The target is a histidine triad (HIT) family protein from Streptomyces.

Target sequence: MTQRSPMECRRAAGLLPDRLMPDCPFCEINLGRAPATFVHEWSDAIAIVPLDPVVEGHTLVISKTHVTDFVTDPAVSASVMKRAAELAGDFPAGAMNLITSRGRAATQSVFHLHVHLVPRAENDGLALPWPTGRTEPTATPRRR

Starting nanobody, numbered sequentially along its chain: EVQLVESGGGLVQAGGSLRLSCVASGIAVSDQTLAWYRQPPGNERDWVATIRRKSTSYADSVKGRFTVSRDNAKNTLYLQMNSLEPEDTATYYCWDFLNNIWGQGTLVTVSS

The two are predicted to dock like this:
């Protein structure tokens, strides 16, 4: 009977990816070295509840492979998008944003690829990168 | 209103088995992502297992010993726990992920 540590079990099962960063909070979660509120685990990604959820059902889908953002390795980004869509398919029918950010100016604070699943409702008060209350794309066209 | 009520906890000897139940109201268990968590005495809640519409996943510490399932006719989520160890001693909670509703918990004590 094996009494392997969580990291030894993951390595033996092929669950540890090729790229890990020891100072990355999401890598620490993937390694079993930091706690998180898990929703689900796949071979290539995890789903967790963020520390400060903005709505019920707010979920992070996080690559197991450490890549900085959705541009760094498109194949890893494709796998994360697939897993996010699979999980989102279990949500009740309704509006949702899927959001991922690249760079500090886009509010990225953890430089390890993750996507936000954010359930939306009318008048939920959540901000988007464009102004709220904008009714039409043609409202107030720019003048020359 | 969504409610979750756990039951089936108790005292069991190491190596034994126990089945926990979580009866749901206000949701259909067949449609929801539901999870089991446990809180050992003096510790934080730990993820145990998740059941989704067509998939399950387990924490490494319980793989091969615990099985999550549901009975749609009874609207009940189950956790079958086999080969119990003293380290499995905890209050066990079921969780409706999308509604963020927890049950009140059921205590499992595994004696050596």
């Amino acid at each position: 009977m094996t009494q392997r540590s969580p990291m030894e079990c993951r390595r033996a099962a092929g669950l540890l990816p090729d790229r890990l960063m020891p100072d990355c909070p999401f890598c620490e979660i993937n390694l079993g070295r930091a706690p998180a509120t898990f929703v689900h685990e796949w071979s290539d990604a995890i789903a967790i509840v963020p520390l400060d959820p903005v709505v019920e059902g707010h979920t992070l889908v996080i690559s197991k492979t450490h890549v900085t953002d959705f541009v760094t390795d498109p194949a890893v980004s494709a796998s994360v998008m697939k897993r996010a869509a699979e999980l989102a398919g279990d949500f009740p029918a309704g509006a949702m944003n899927l959001i991922t950010s690249r760079g500090r100016a886009a509010t990225q604070s953890v430089f390890h690829l993750h996507v936000h699943l954010v359930p939306r409702a009318e008048n939920d008060g959540l901000a988007l990168p464009w102004p709220t209350g904008r009714t039409e794309p043609t409202a107030t066209p720019r003048r020359r | 209103e969504v409610q979750l009520v756990e039951s089936g906890g108790g005292l069991v000897q190491a190596g034994g088995s126990l089945r926990l139940s979580c009866v749901a109201s206000g949701i259909a268990v067949s449609d929801q992502t539901l999870a089991w968590y446990r809180q050992p005495p003096g510790n934080e809640r730990d993820w145990v297992a998740t059941i989704r519409r067509k998939s399950t996943s387990y924490a490494d510490s319980v793989k091969g010993r615990f099985t999550v399932s549901r009975d749609n006719a009874k609207n009940t989520l189950y956790l079958q726990m086999n080969s119990l160890e003293p380290e499995d001693t905890a209050t066990y909670y079921c969780w409706d992920f999308l509604n963020n509703i927890w049950g009140q918990g059921t205590l499992v004590t595994v004696s050596s």

All structures were computed rather than measured, so every effect on binding is a prediction.

For the variant with serine in place of the binder's Asn100, binding was expected to be far weaker than that of the starting design, its parent. Asn100, in CDR3, had only grazed target Glu56, yet the variant could not be placed reliably on the target. That faint contact did not explain the loss.

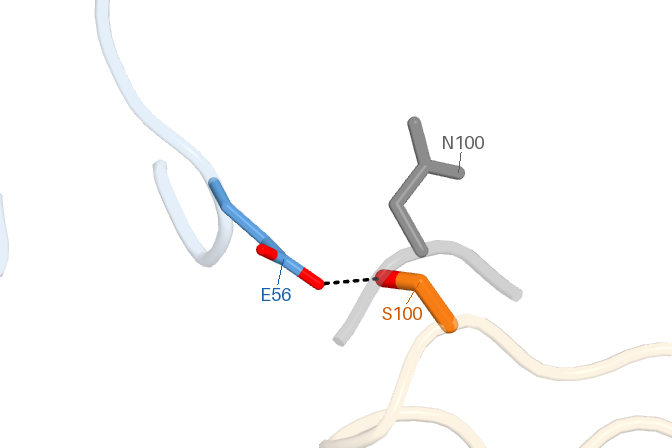
Serine (orange) in place of Asn100 (gray), with target Glu56 (blue). In every panel, a dashed line is a polar contact in that particular model; the text follows the consensus of the predictions, so the two can differ.

Methionine in place of Arg53, isoleucine in place of Leu98 and aspartate in place of Asn100 brought a large loss of predicted affinity. In the parent, Arg53 lay against target Asp90, and Leu98 against target Phe91 and Pro92. No convincing complex formed, perhaps because a more negative binder suited this acidic surface poorly.

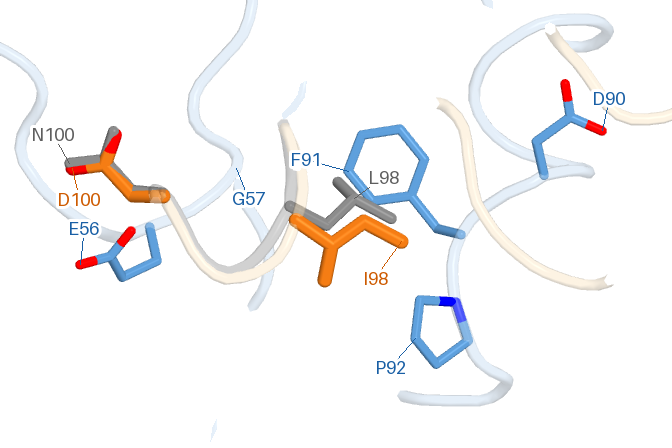
Isoleucine in place of Leu98 and aspartate in place of Asn100, overlaid on the parent's pose near target Glu56, Phe91 and Pro92.

With valine in place of Thr50, tryptophan in place of Arg52 and valine in place of Trp95, computed binding decreased sharply. Thr50 had hydrogen-bonded to the backbone of target Val39, Arg52 had engaged target His40 and Asp90, and Trp95 had covered target Thr37, Val39 and Val49. The variant's placement was uncertain, and no single change could be blamed.

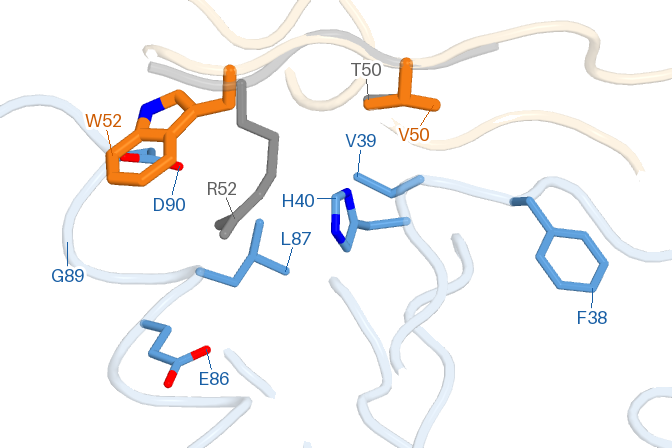
Tryptophan in place of Arg52 and valine in place of Thr50, overlaid on the parent's pose near target Val39, His40 and Asp90.

The binder received asparagine in place of Thr33, glycine in place of Ser57 and histidine in place of Phe97. The predicted outcome was a steep decline, with no dependable binding mode. Glycine could not reproduce Ser57's side-chain hydrogen bond to target His40, and histidine probably suited the nonpolar patch of target Val39, Val49 and Phe91 less well than phenylalanine.

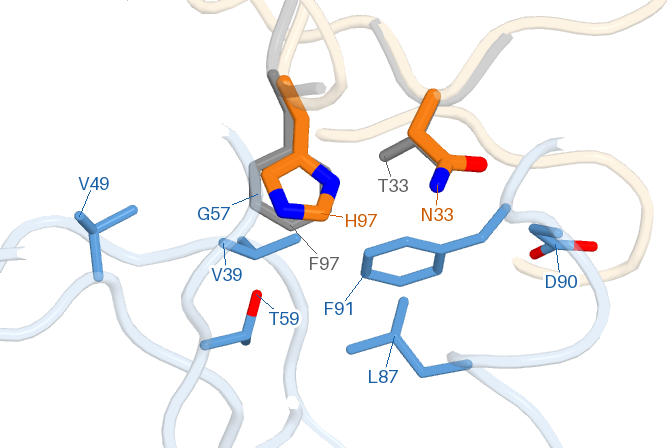
Histidine in place of Phe97 and asparagine in place of Thr33, overlaid on the parent's pose near target Val39, Asp90 and Phe91.

For isoleucine in place of Thr33, binding was expected to be far stronger than the parent's. This CDR1 threonine had scarcely reached target Val39 and Asp90, whereas isoleucine settled against target Asp90 and Phe91. The larger, nonpolar side chain plausibly filled space at the edge of the hydrophobic patch. This variant replaced the starting design as the parent.

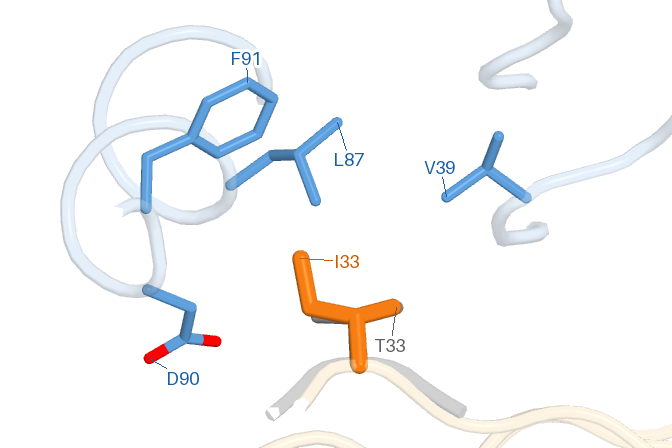
Isoleucine in place of Thr33, with target Val39, Leu87, Asp90 and Phe91.

Tyrosine in place of Asn100 led to a large loss of predicted affinity. The ring rested on target Pro53 and Glu56, adding contact, but binder Ser57 lost its hydrogen bond to target His40 and its packing against target Glu41. Accommodating the ring may have shifted the binder.

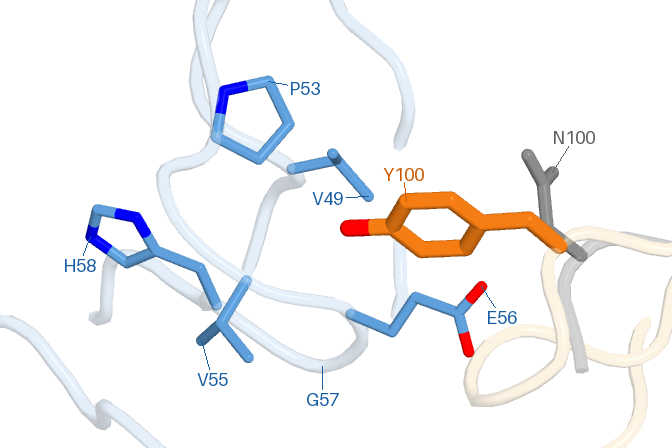
Tyrosine in place of Asn100, with target Pro53 and Glu56.

With glutamine in place of both Ser55 and Thr56, and arginine in place of Leu98, modeled binding fell greatly. The two CDR2 residues had only brushed target His40, while Leu98 had leaned on target Phe91 and Pro92. A long, charged side chain there may have contributed to the lack of a reliable complex.

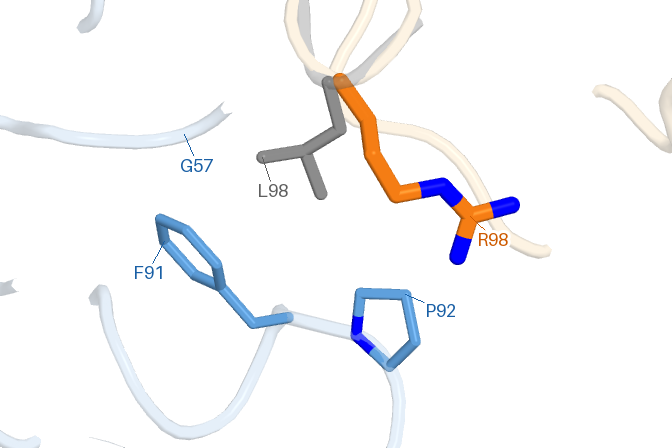
Arginine in place of Leu98, with target Gly57, Phe91 and Pro92.

The next change put tryptophan in place of Thr50. Predicted binding declined severely, and no credible placement emerged. Threonine had fitted against target Val39 and hydrogen-bonded to its backbone, a close approach that probably left no room for an indole ring.

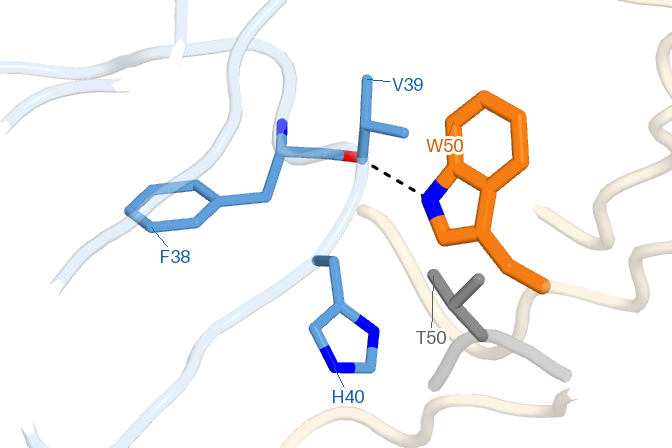
Tryptophan in place of Thr50, with target Phe38, Val39 and His40.

For leucine in place of Arg52, histidine in place of Arg53 and isoleucine in place of Trp95, binding was expected to be much weaker than the parent's. Both arginines had formed salt bridges with target Asp90, and Trp95 had supplied a broad nonpolar face. With these removed together, the binding mode became uncertain.

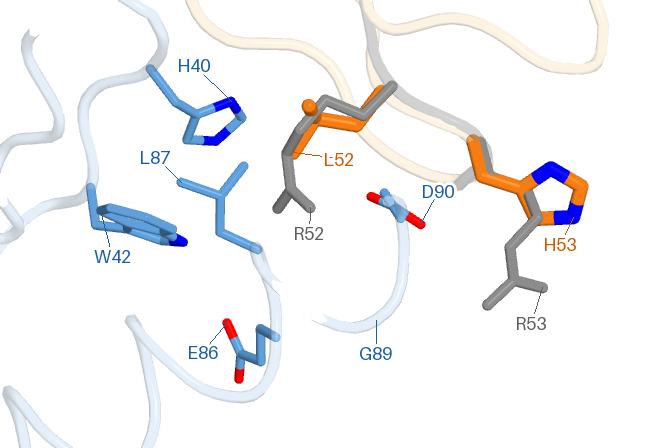
Leucine in place of Arg52 and histidine in place of Arg53, overlaid on the parent's pose near target His40, Glu86 and Asp90.

Alanine in place of Arg52, histidine in place of Tyr58 and arginine in place of Asn100 gave a large predicted loss of affinity. Alanine still touched target Asp90, but the salt bridge was gone, as were hydrogen bonds to target His40 and the Glu86 backbone. Arg100 met target Glu56, His58 made no lasting contact, and Trp95 slipped off target Val39.

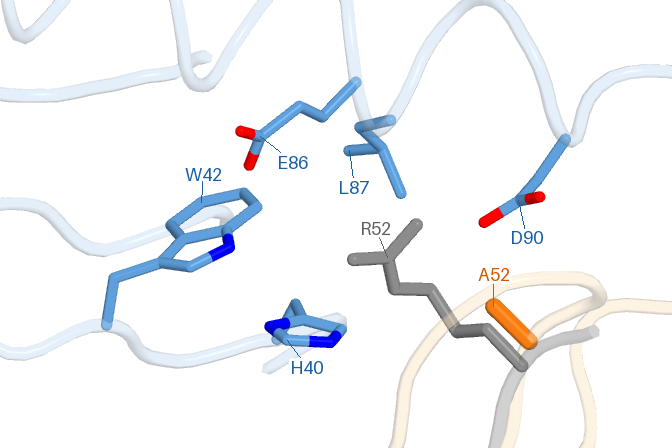
Alanine in place of Arg52, with target His40, Glu86 and Asp90.

With asparagine in place of Ser57, arginine in place of Tyr58 and tyrosine in place of Phe97, computed binding decreased steeply. Tyr97 gained hydrogen bonds to target Thr59 and the backbone of target Gly57 and His58, but left target Phe91. Asn57 lacked serine's bond to target His40, and both Thr50 and Trp95 stopped packing against target Val39. The new bonds apparently could not repay these losses.

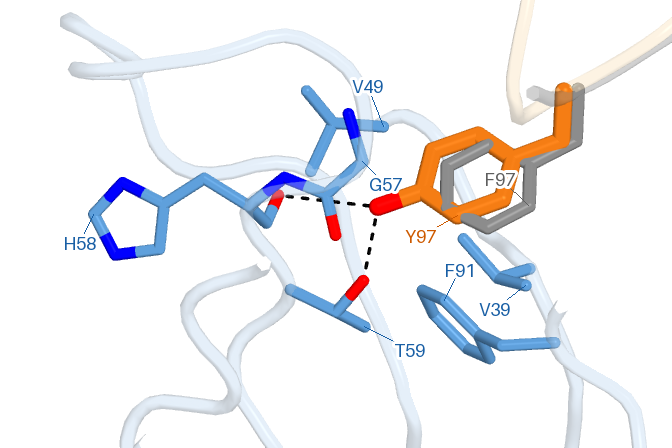
Tyrosine in place of Phe97, with target Gly57, His58, Thr59 and Phe91.

The binder received serine in place of Asp31, aspartate in place of Ser55 and asparagine in place of Leu98. The outcome was an improvement in predicted binding. Asp55 hydrogen-bonded to target His40, which serine had hardly reached. Asn98 traded packing against target Phe91 for a bond to the target's Asp90 backbone, while staying against target Pro92. Ser31 remained peripheral. Elsewhere, Asn100 gained a bond to target Glu56, and Phe97 left target Val49. The added polar contacts offered a likely explanation, although no change was tested alone. This variant became the parent.

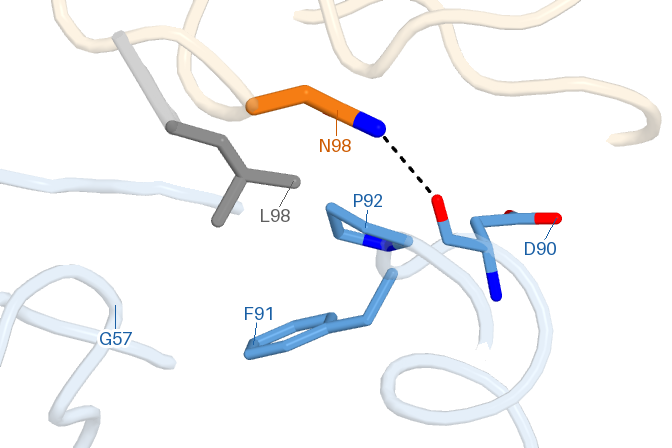
Asparagine in place of Leu98, with target Asp90, Phe91 and Pro92.

For asparagine in place of Ser57 alone, binding was expected to be far weaker than the new parent's. Serine had hydrogen-bonded to target His40 and the Glu41 backbone, and the variant found no reliable position. Asparagine is also polar, so the site probably depended on serine's small size and hydroxyl geometry.

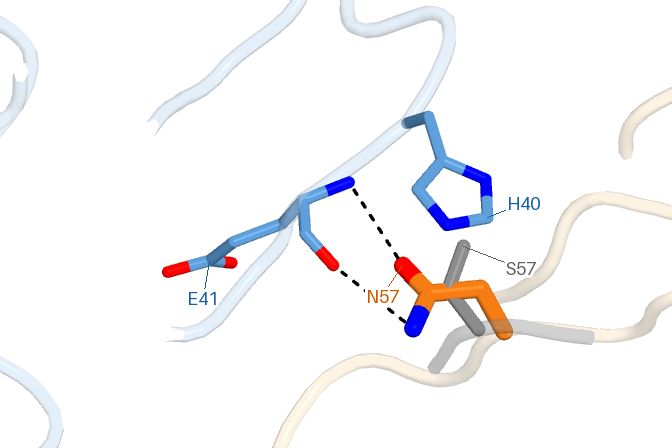
Asparagine in place of Ser57, with target His40 and Glu41.

Methionine in place of Phe97 produced a loss of predicted affinity. It kept contact with target Val39 and Phe91 but not target Gly57. The hydrogen bonds from binder Asn98 and Asn100 disappeared, as did a salt bridge between binder Asp60 and target Arg10. The rigid ring may have steadied CDR3 better than a flexible chain could.

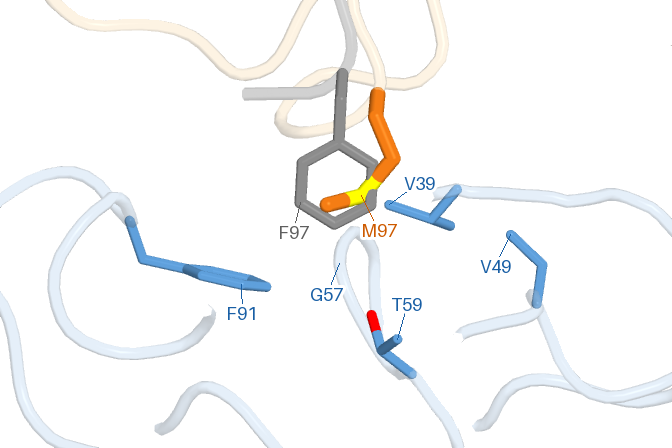
Methionine in place of Phe97, with target Val39, Gly57 and Phe91.

With alanine in place of Ile33, tyrosine in place of Asp55 and aspartate in place of Asn98, modeled binding dropped sharply, leaving no well-defined complex. Any of the three could have contributed: alanine offered less surface to target Phe91, tyrosine brought bulk beside target His40, and aspartate put a like charge near target Asp90.

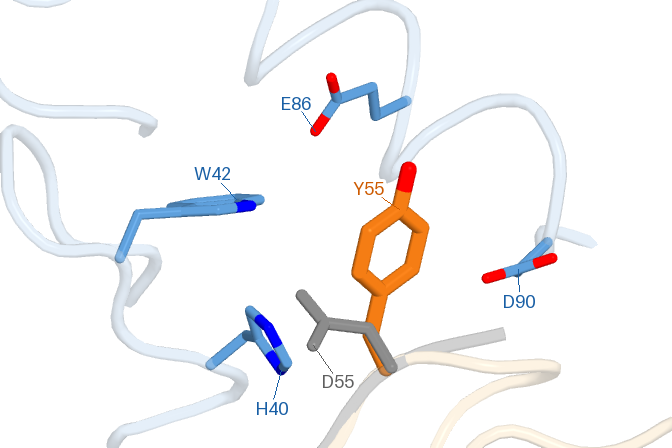
Tyrosine in place of Asp55, overlaid on the parent's pose near target His40 and Trp42.

Another variant carried lysine in place of Arg52, leucine in place of Thr56 and glutamine in place of Ser57. The result was a large decline in predicted binding. Lysine bonded to target His40 but, despite its charge, kept neither the salt bridge to target Asp90 nor the bond to the target's Glu86 backbone. Gln57 retained target His40 but lost target Glu41, and binder Arg53 also lost its salt bridge.

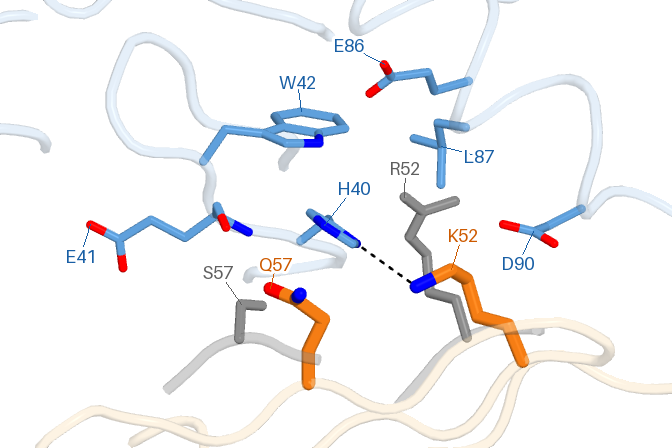
Lysine in place of Arg52 and glutamine in place of Ser57, with target His40, Glu41, Glu86 and Asp90.

For lysine in place of Arg53, serine in place of Thr56 and aspartate in place of Trp95, expected binding was far below the parent's. Arg53 had held target Asp90 and the Gly89 backbone, while Trp95 had covered target Thr37 and Val39. No trustworthy placement remained, possibly because a small carboxylate could not replace that nonpolar cover.

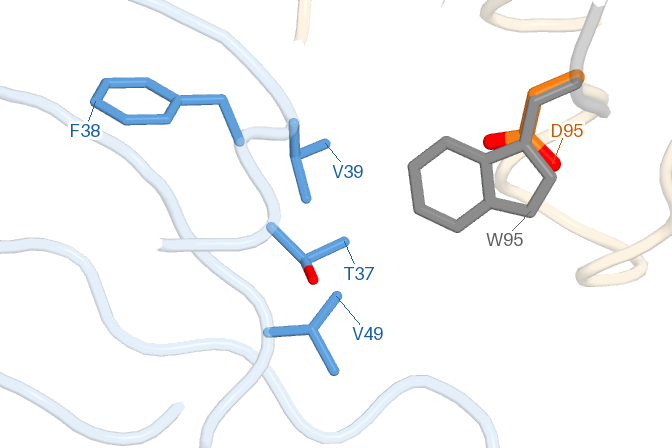
Aspartate in place of Trp95, overlaid on the parent's pose near target Thr37, Val39 and Val49.

Phenylalanine in place of Thr50, serine in place of Arg52 and arginine in place of Ser57 caused a large loss of predicted affinity. Two small residues along target Val39 to Glu41 became bulky, and an arginine that reached target Asp90 was removed. Crowding and lost bonds could both have accounted for the uncertain complex.

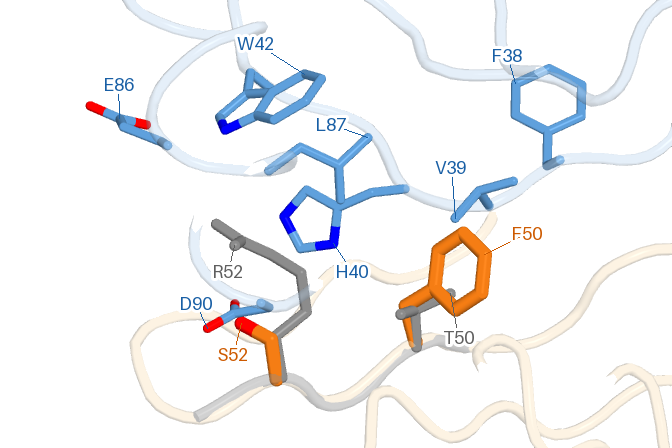
Serine in place of Arg52 and phenylalanine in place of Thr50, overlaid on the parent's pose near target Val39, His40 and Asp90.

The best design carried serine in place of Asp31, isoleucine in place of Thr33, aspartate in place of Ser55 and asparagine in place of Leu98. Its interface was modeled with confidence, and its predicted binding was far better than the starting design's.

Final sequence: EVQLVESGGGLVQAGGSLRLSCVASGIAVSSQILAWYRQPPGNERDWVATIRRKDTSYADSVKGRFTVSRDNAKNTLYLQMNSLEPEDTATYYCWDFNNNIWGQGTLVTVSS

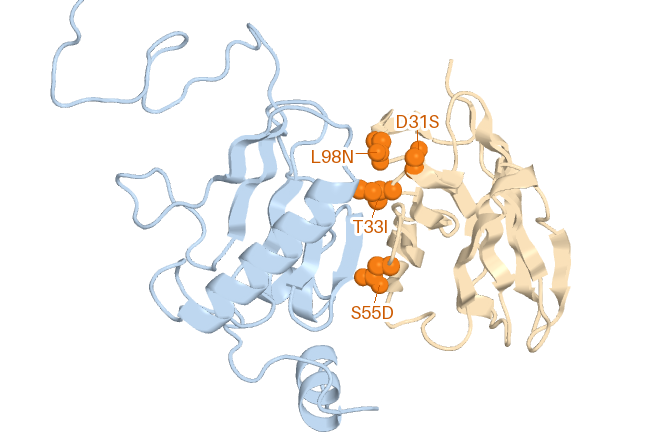
The final complex, with the target pale blue, the binder pale orange and the changed side chains as orange spheres.

Overall, the predictions favored a binder that followed the target's Phe38 to Glu41 segment closely. Binder Tyr37, Thr50 and Ser57 hydrogen-bonded to its backbone, with Trp47 lying alongside, and small hydroxyl side chains did best at positions 50 and 57. The nonpolar patch around target Val39 and Phe91 was best covered by binder Ile33 and the rings of Trp95 and Phe97. Target Asp90 paired with arginines at binder positions 52 and 53, while binder Asp55, Asn98 and Asn100 supplied further hydrogen bonds. Single changes supported the preferences at positions 33, 50, 57, 97 and 100; the others rested on grouped changes or contacts alone.

The predictions disfavored extra bulk at binder positions 50 and 57, replacing Phe97 or Asn100, and combinations that removed either arginine or Trp95. Added contact at one position was no advantage when established contacts were lost elsewhere.